Mutating a nanobody against a Methanosarcina core-binding domain

The surface covered by this nanobody combined helical stretches, where leucines and valines sat among acidic residues, with a short loop of glycines. It belonged to a core-binding (CB) domain-containing protein from Methanosarcina. All structures and outcomes described here were computed predictions, not laboratory measurements.

Target sequence: MITINEAFRTFLSEQETCLKPDAFMDCEDVILLYEEFLELNAEDYLSDEDRALCTARPEDKSYFDVFGPEQLSSDGIKDFLEDYVVEVGGGKKLIGTAAKVFQNFFEWALEKGYIEEKAFETNNEILAKYRKRH

Starting nanobody: EVQLVESGGGLVQPGRSLTLSCAASGFNVRLQATGWYRQAPGKQRELVAAIFLSSIDYADSVKGRFTISRDNAKNSIYLQMNSLRPEDTALYYCARITYIGDKPYAVWGQGTQVTVSS

Predicted structure:
């Protein structure tokens, strides 16, 4: 199965081919910032079973190499947007941009078969709160 | 531990240039709002320039003369100061800027003095 690291790298590679340079830079910045958040906090969102897998991982493997996109927590995305982005000095514009990047990522992941429709719907519902309509 | 170390200040004549450097540790300058503040004698500390991801902001008084930049590999930020004026005389601080709730916090270095005088 595809890992989170593989999914992020593939997604960014494909976005670069279809986004204008400024938009791709925003996309890349959001993914990098989210990776930093996950590196610090991802264990807080794991089930007991998945946390055990993370703890038992080989020393040269990270969280991003053990889990796939299905394991990305919707509560983690909410905390990233509401708390972490603000903490590091971002504002409403970056929160809105990040929500769009995540929506595009989950749409892409669903289309590729890397996540199921239920995971997409759960994340899309949360992300709608941070996207501007119309 | 978050640390910021400024360097590059000095005494210069009006119209000359200086480059300030700030070496940061304990956080990633790419992924954190950082900037330069200055404080002239008897004045309040004021923002000069800020950088976060792809966004850069300048105080009106320095636009076109000062340029902030970032070197992610060295975890450092810089302030290129051109066309210096006596009113630019101040202690210049590198800062990491965070928010807890809606309240801003800054972690400061010790500052580097810039004096612009004939």

Numbering is sequential along each chain and follows no antibody scheme. In the binder's CDR1, R30 formed a salt bridge with target D29, and L31 lay against target L32, L33 and E36. In CDR2, F52 covered the target's glycine loop, G89 and G90 in particular. Binder A33 in CDR1 and Y99 in CDR3 made backbone-to-backbone hydrogen bonds with target V88 and E87, respectively.

The first variant changed L to I at position 31, L to K at position 53 and Y to F at position 99. Binder L31 had rested on the target helix, L53 on target D29 and L94, and Y99 on target V86 and G89. The predicted consequence for complex formation was a large loss. The nanobody could no longer be placed reliably, so the contacts offered no way to apportion blame.

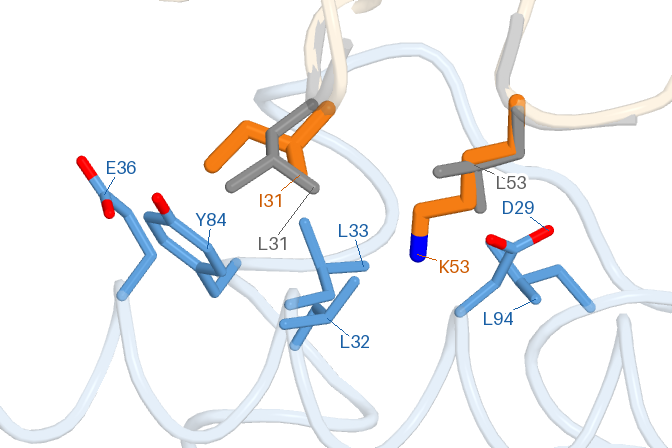
L to I at position 31 and L to K at position 53, overlaid on the earlier pose near target D29, L32 and L94, with old side chains gray, new ones orange and target residues blue. Here and below, any dashes link polar atoms that lie close in one sampled model; a bond that most other predictions lack is treated as absent in the text.

Next came Q to L at position 32, A to Q at position 33 and F to M at position 52. All the original residues touched target V88, and the phenylalanine also reached G89, G90 and L94. Predicted binding was far worse than that of the starting design. Methionine kept the loop contacts but missed target L94, and binder Y99 came off target V86. A flexible chain may have been a poor substitute for a broad ring.

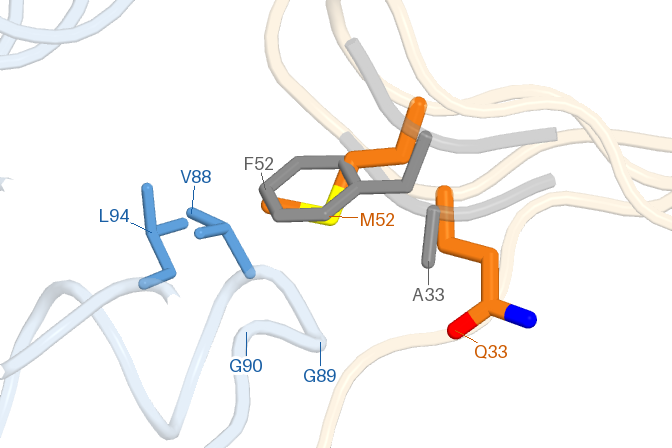
F to M at position 52 and A to Q at position 33, beside target V88, G89, G90 and L94.

Another variant combined A to I at position 33, F to Y at position 52 and T to I at position 98, whose original residues met target V88, the glycine loop and E87, respectively. Against the starting design, it ranked far lower for predicted binding. No dependable pose emerged. Each mutation added bulk, so crowding was one possible cause.

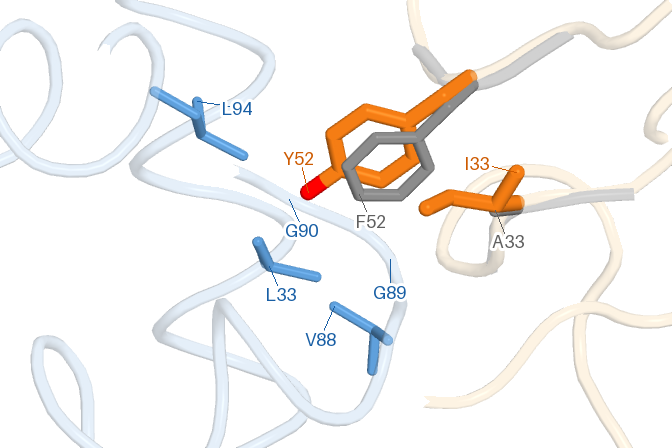
F to Y at position 52 and A to I at position 33, overlaid on the earlier pose near target V88, G89 and L94.

The following mutations were A to S at position 33, T to S at position 98 and G to D at position 101. The alanine had bonded to target V88, the threonine had leaned on E87, and the glycine had grazed V86. The predicted result was a gain, making this the best design so far. Binder S33 kept the backbone bond, S98 only brushed target E87, and D101 had no lasting contact, none of which explained the improvement.

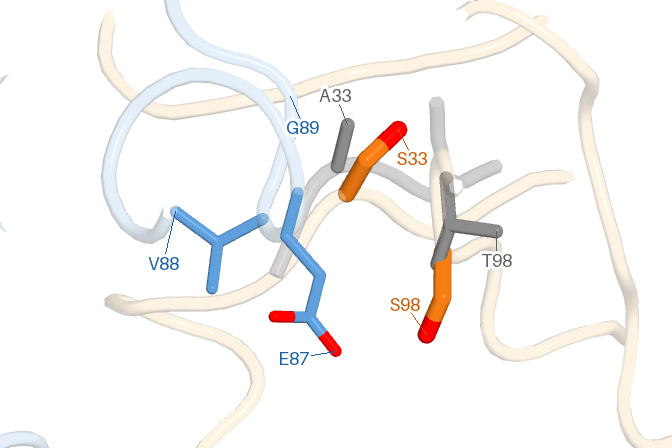
A to S at position 33 and T to S at position 98, beside target E87, V88 and G89.

On that background came R to K at position 30, L to R at position 53 and I to N at position 97. The arginine had paired with target E28 and D29, the leucine had touched D29 and L94, and the isoleucine had skimmed E87 and V88. Binding was predicted to be far worse, and the pose was uncertain. A nearby acid was apparently not enough to make a positive charge at position 53 pay off in this combination.

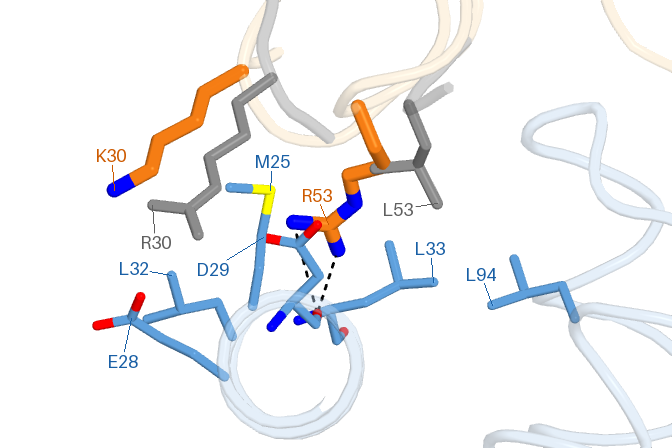
L to R at position 53 and R to K at position 30, with target E28, D29 and L94.

The next variant changed N to D at position 28, S to R at position 33 and Y to E at position 105. The asparagine had grazed target E36, the serine had bonded to V88, and the tyrosine had no stable partner. It ranked about equally for predicted binding and was not kept. Binder R33 added a hydrogen bond to the target's G89 backbone, while Q32 and S54 bonded to target E87 and D29. The loss of binder R30's salt bridges and of L53's contact with target L94 may have offset these additions.

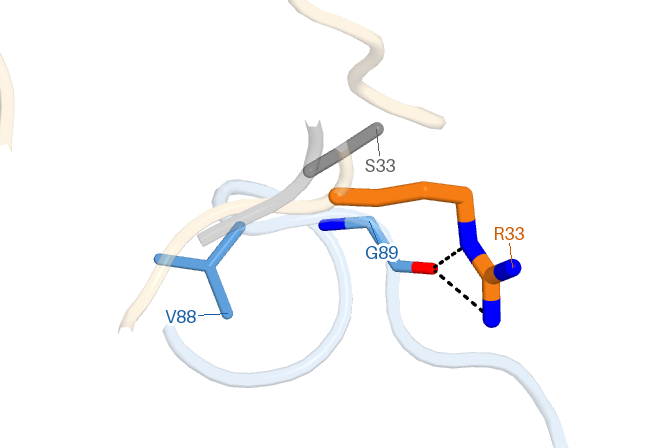
S to R at position 33, beside target V88 and G89.

Then came L to D at position 31, S to K at position 98 and Y to L at position 99. The leucine had sat on target L32, L33 and E36, the serine beside E87, and the tyrosine at E87 and G89. The prediction was a large loss, with no trustworthy pose. Putting a carboxylate against the target's leucines and glutamate was plausibly costly, though it was not tested alone.

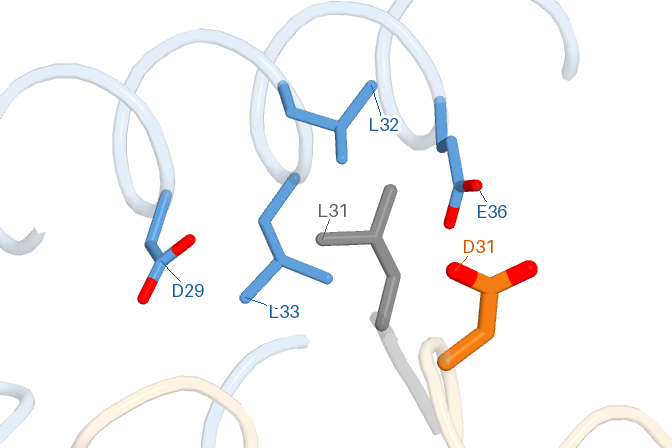
L to D at position 31, with target D29, L32, L33 and E36.

Another variant carried F to V at position 52, S to R at position 98 and Y to V at position 99, replacing the ring over the target's glycine loop and the residues beside target E87. Modelled binding was far worse than that of the best design so far. Binder R98 gained a salt bridge to target E87, and V99 kept the backbone bond, but V52 scarcely reached target V88 and G89. The new charge pair probably could not make up for the lost packing.

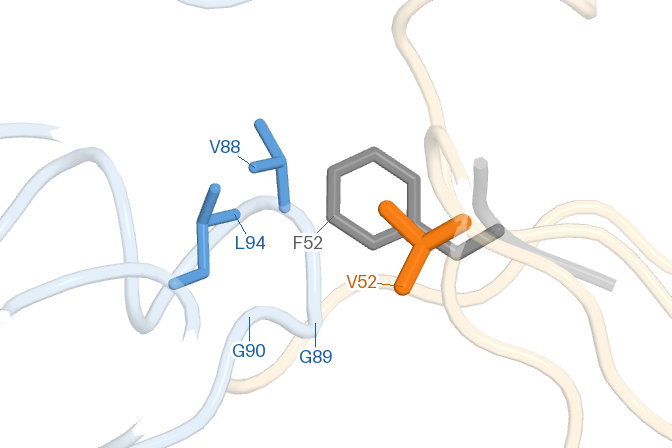
F to V at position 52, beside target V88, G89, G90 and L94.

Within CDR1, a variant changed N to V at position 28, R to N at position 30 and L to T at position 31. Together the old residues had contacted target E28, D29, L32, L33 and E36. It ranked lower for predicted binding. Threonine kept the leucine's partners and hydrogen-bonded to target E36, but the salt bridges vanished, as did binder Y99's backbone bond to target E87. Those losses may have outweighed the new bonds.

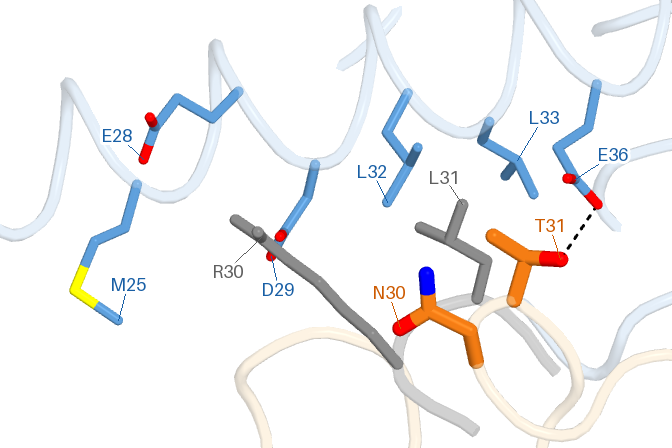
L to T at position 31 and R to N at position 30, beside target E28, D29, L32 and E36.

Next were N to D at position 28, S to N at position 33 and I to H at position 100. The serine had bonded to target V88, while the asparagine and isoleucine had lightly touched E36 and E87. The computed effect was a gain, and this became the best design so far. Binder D28 and H100 made no steady contact, but N33 kept the bond to target V88, packed against G89 and hydrogen-bonded to its backbone. Binder Q32 also bonded to the target's E87 and V88 backbone, although R30 lost its salt bridges. Glycine leaves its backbone accessible, which probably suited a short amide side chain.

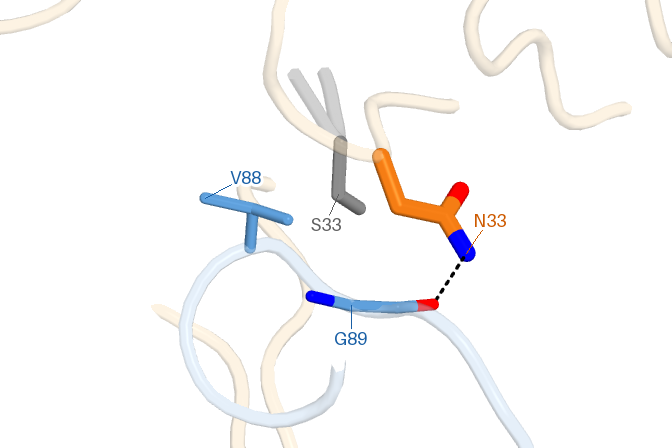
S to N at position 33, beside target V88 and G89.

From there, a variant changed D to N at position 28, N to A at position 33 and A to V at position 106. Only N33 had held the target steadily, at V88 and G89. Predicted binding was worse. Alanine kept the bond to target V88 but lost G89, and binder Q32 and S54 also gave up contacts. Binder R30's salt bridges returned, apparently without compensating.

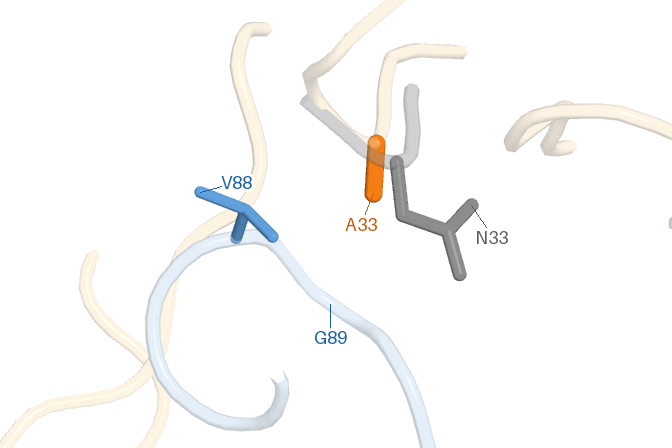
N to A at position 33, beside target V88 and G89.

A related variant paired D to N at position 28 and N to A at position 33 with D to G at position 101, where the aspartate had no regular partner. It ranked below the best design so far for predicted binding. The glycine grazed target V86, while the alanine again lost target G89 and binder Q32 lost its hydrogen bonds. This pointed toward the shared mutations at positions 28 and 33.

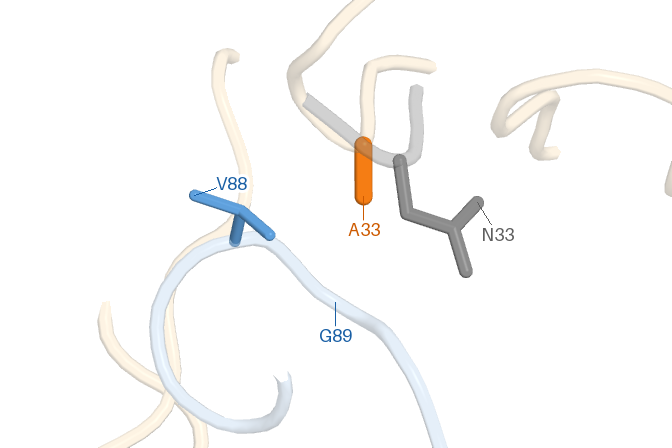
N to A at position 33, with target V88 and G89.

The next combination was N to A at position 33, H to K at position 100 and A to V at position 106. Again only the asparagine had been in steady contact, with target V88 and G89. The predicted consequence was a loss. This time alanine packed against target G89 but made no hydrogen bond to it. Since binder D28 was unchanged, that bond became a likelier explanation, though position 33 never changed alone.

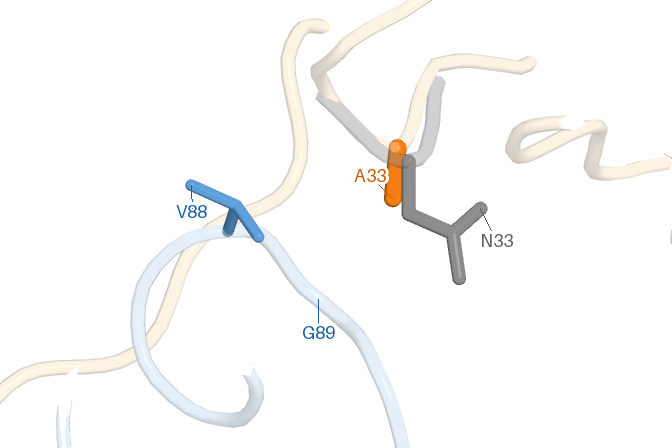
N to A at position 33, near target V88 and G89.

Then came L to A at position 31, Q to R at position 32 and N to K at position 33. The leucine had lain on target L32 and E36, and the amides had bonded along the target backbone from E87 to G89. Expected binding was far worse. Alanine touched only target E36, and the basic residues lost the amides' side-chain hydrogen bonds. Binder D28 also came close to the like charge of target E36. Both the helix and loop contacts had probably weakened.

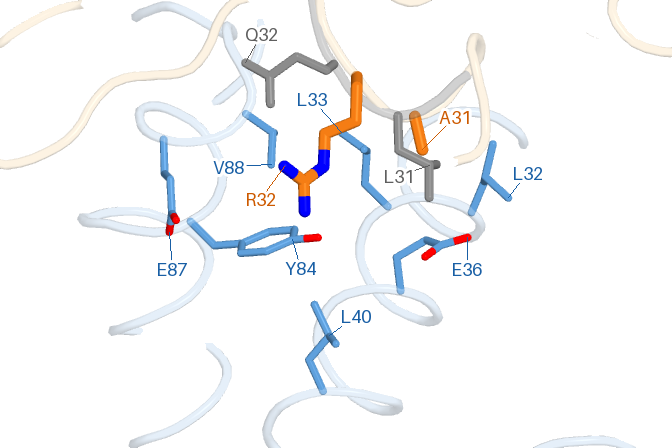
L to A at position 31 and Q to R at position 32, beside target L32, E36, E87 and V88.

Another variant changed L to A at position 31, Q to Y at position 32 and T to I at position 34. The leucine had touched target L32 and E36, the glutamine E87 and V88, and the threonine nothing consistently. It ranked lower in the prediction. Alanine made only glancing contacts, and tyrosine lay against target V88 without the glutamine's hydrogen bonds. A new salt bridge from binder R30 to target E36 seemed insufficient to replace them.

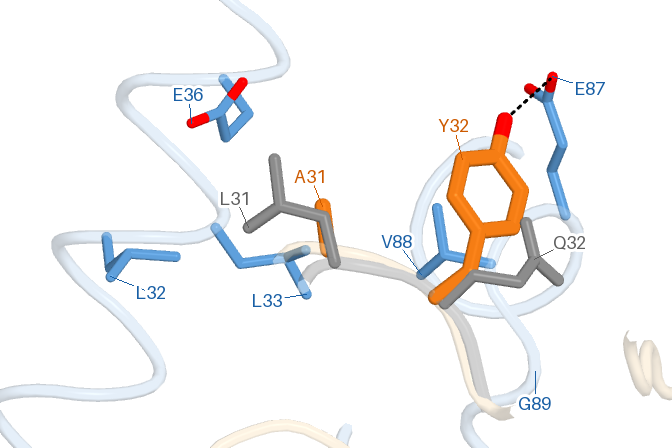
L to A at position 31 and Q to Y at position 32, beside target L33, E36 and V88.

The following mutations were L to D at position 31, L to D at position 53 and Y to L at position 99. The leucines had covered target D29, L32 and E36, while the tyrosine had bonded to target V86 and rested on G89 and G90. The computed outcome was a large loss, without a reliable pose. Repulsion between the new aspartates and the target's acids was a plausible contributor.

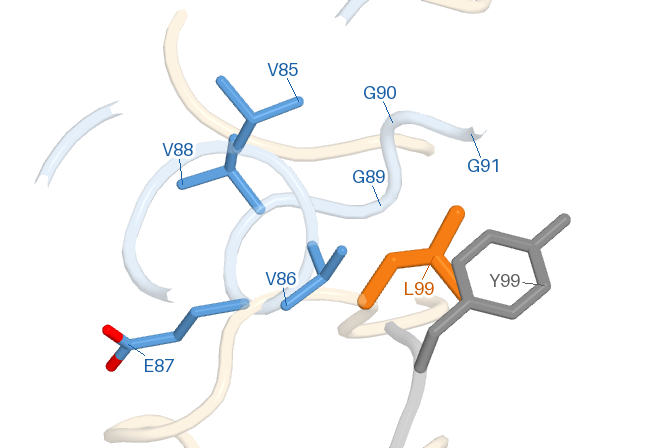
Y to L at position 99, overlaid on the earlier pose near target V86, G89 and G90.

A further variant changed F to Y at position 52 and I to D at position 97. The phenylalanine had spanned target V88, G89, G90 and L94, and the isoleucine had brushed V88 and G89. Predicted binding was far worse, and the nanobody could not be positioned with confidence. Either mutation might have buried a polar group without a partner.

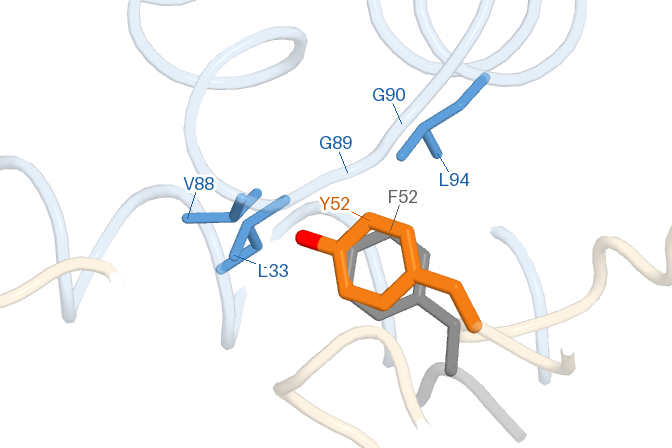
F to Y at position 52, with target V88, G89, G90 and L94.

In CDR3, a variant changed P to E at position 104 and A to D at position 106, where neither residue had steadily touched the target. It ranked higher than the best design so far for predicted binding and was kept. The new acids made no lasting contact either. Binder L31 and F52 gained packing against target L33, and S98 against target E87, while Q32 lost its hydrogen bonds. CDR3 may have settled differently, but direct contacts did not explain the gain.

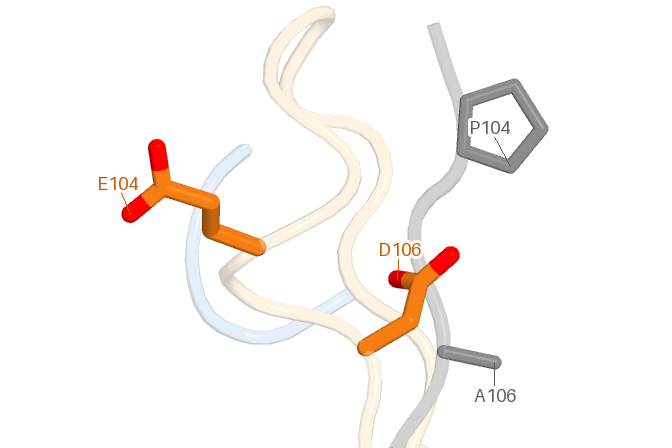
P to E at position 104 and A to D at position 106, with the old binder overlaid on the new pose and no target residue near enough to draw.

That variant was the best overall, and its predicted binding was far better than the starting design's. It carried D28, N33, S98, H100, D101, E104 and D106 in place of the original residues, and its interface was modelled with confidence.

Final nanobody: EVQLVESGGGLVQPGRSLTLSCAASGFDVRLQNTGWYRQAPGKQRELVAAIFLSSIDYADSVKGRFTISRDNAKNSIYLQMNSLRPEDTALYYCARISYHDDKEYDVWGQGTQVTVSS

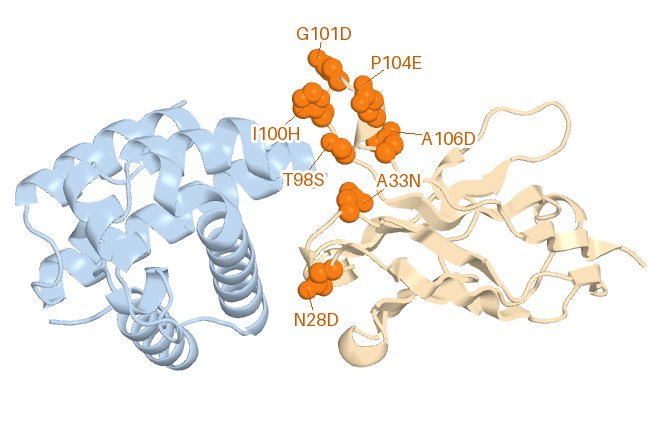
The final complex, with the target pale blue, the binder pale orange and side chains that differ from the start as orange spheres.

The predictions favored a binder that combined nonpolar packing with hydrogen bonds to the target's backbone. That meant leucine at position 31 against target L32, L33 and E36, phenylalanine at 52 reaching from the glycine loop to target L33 and L94, and tyrosine at 99 over target V86 and G89 to G91. For the hydrogen bonds, they favored compact polar residues: asparagine at 33 for target V88 and G89, and serine at 98 for target V86 and E87. Binder Q32 supported these at target V88, while L53 and S54 held target D29.

Salt bridges from binder R30 proved dispensable in the models, and the added acids that were kept all lay outside steady contact. The predictions disfavored variants that replaced the rings at 52 or 99, changed L31 or Q32, returned N33 to alanine, charged position 53 or made position 97 polar. Because mutations always came in groups, each of these preferences remained an inference.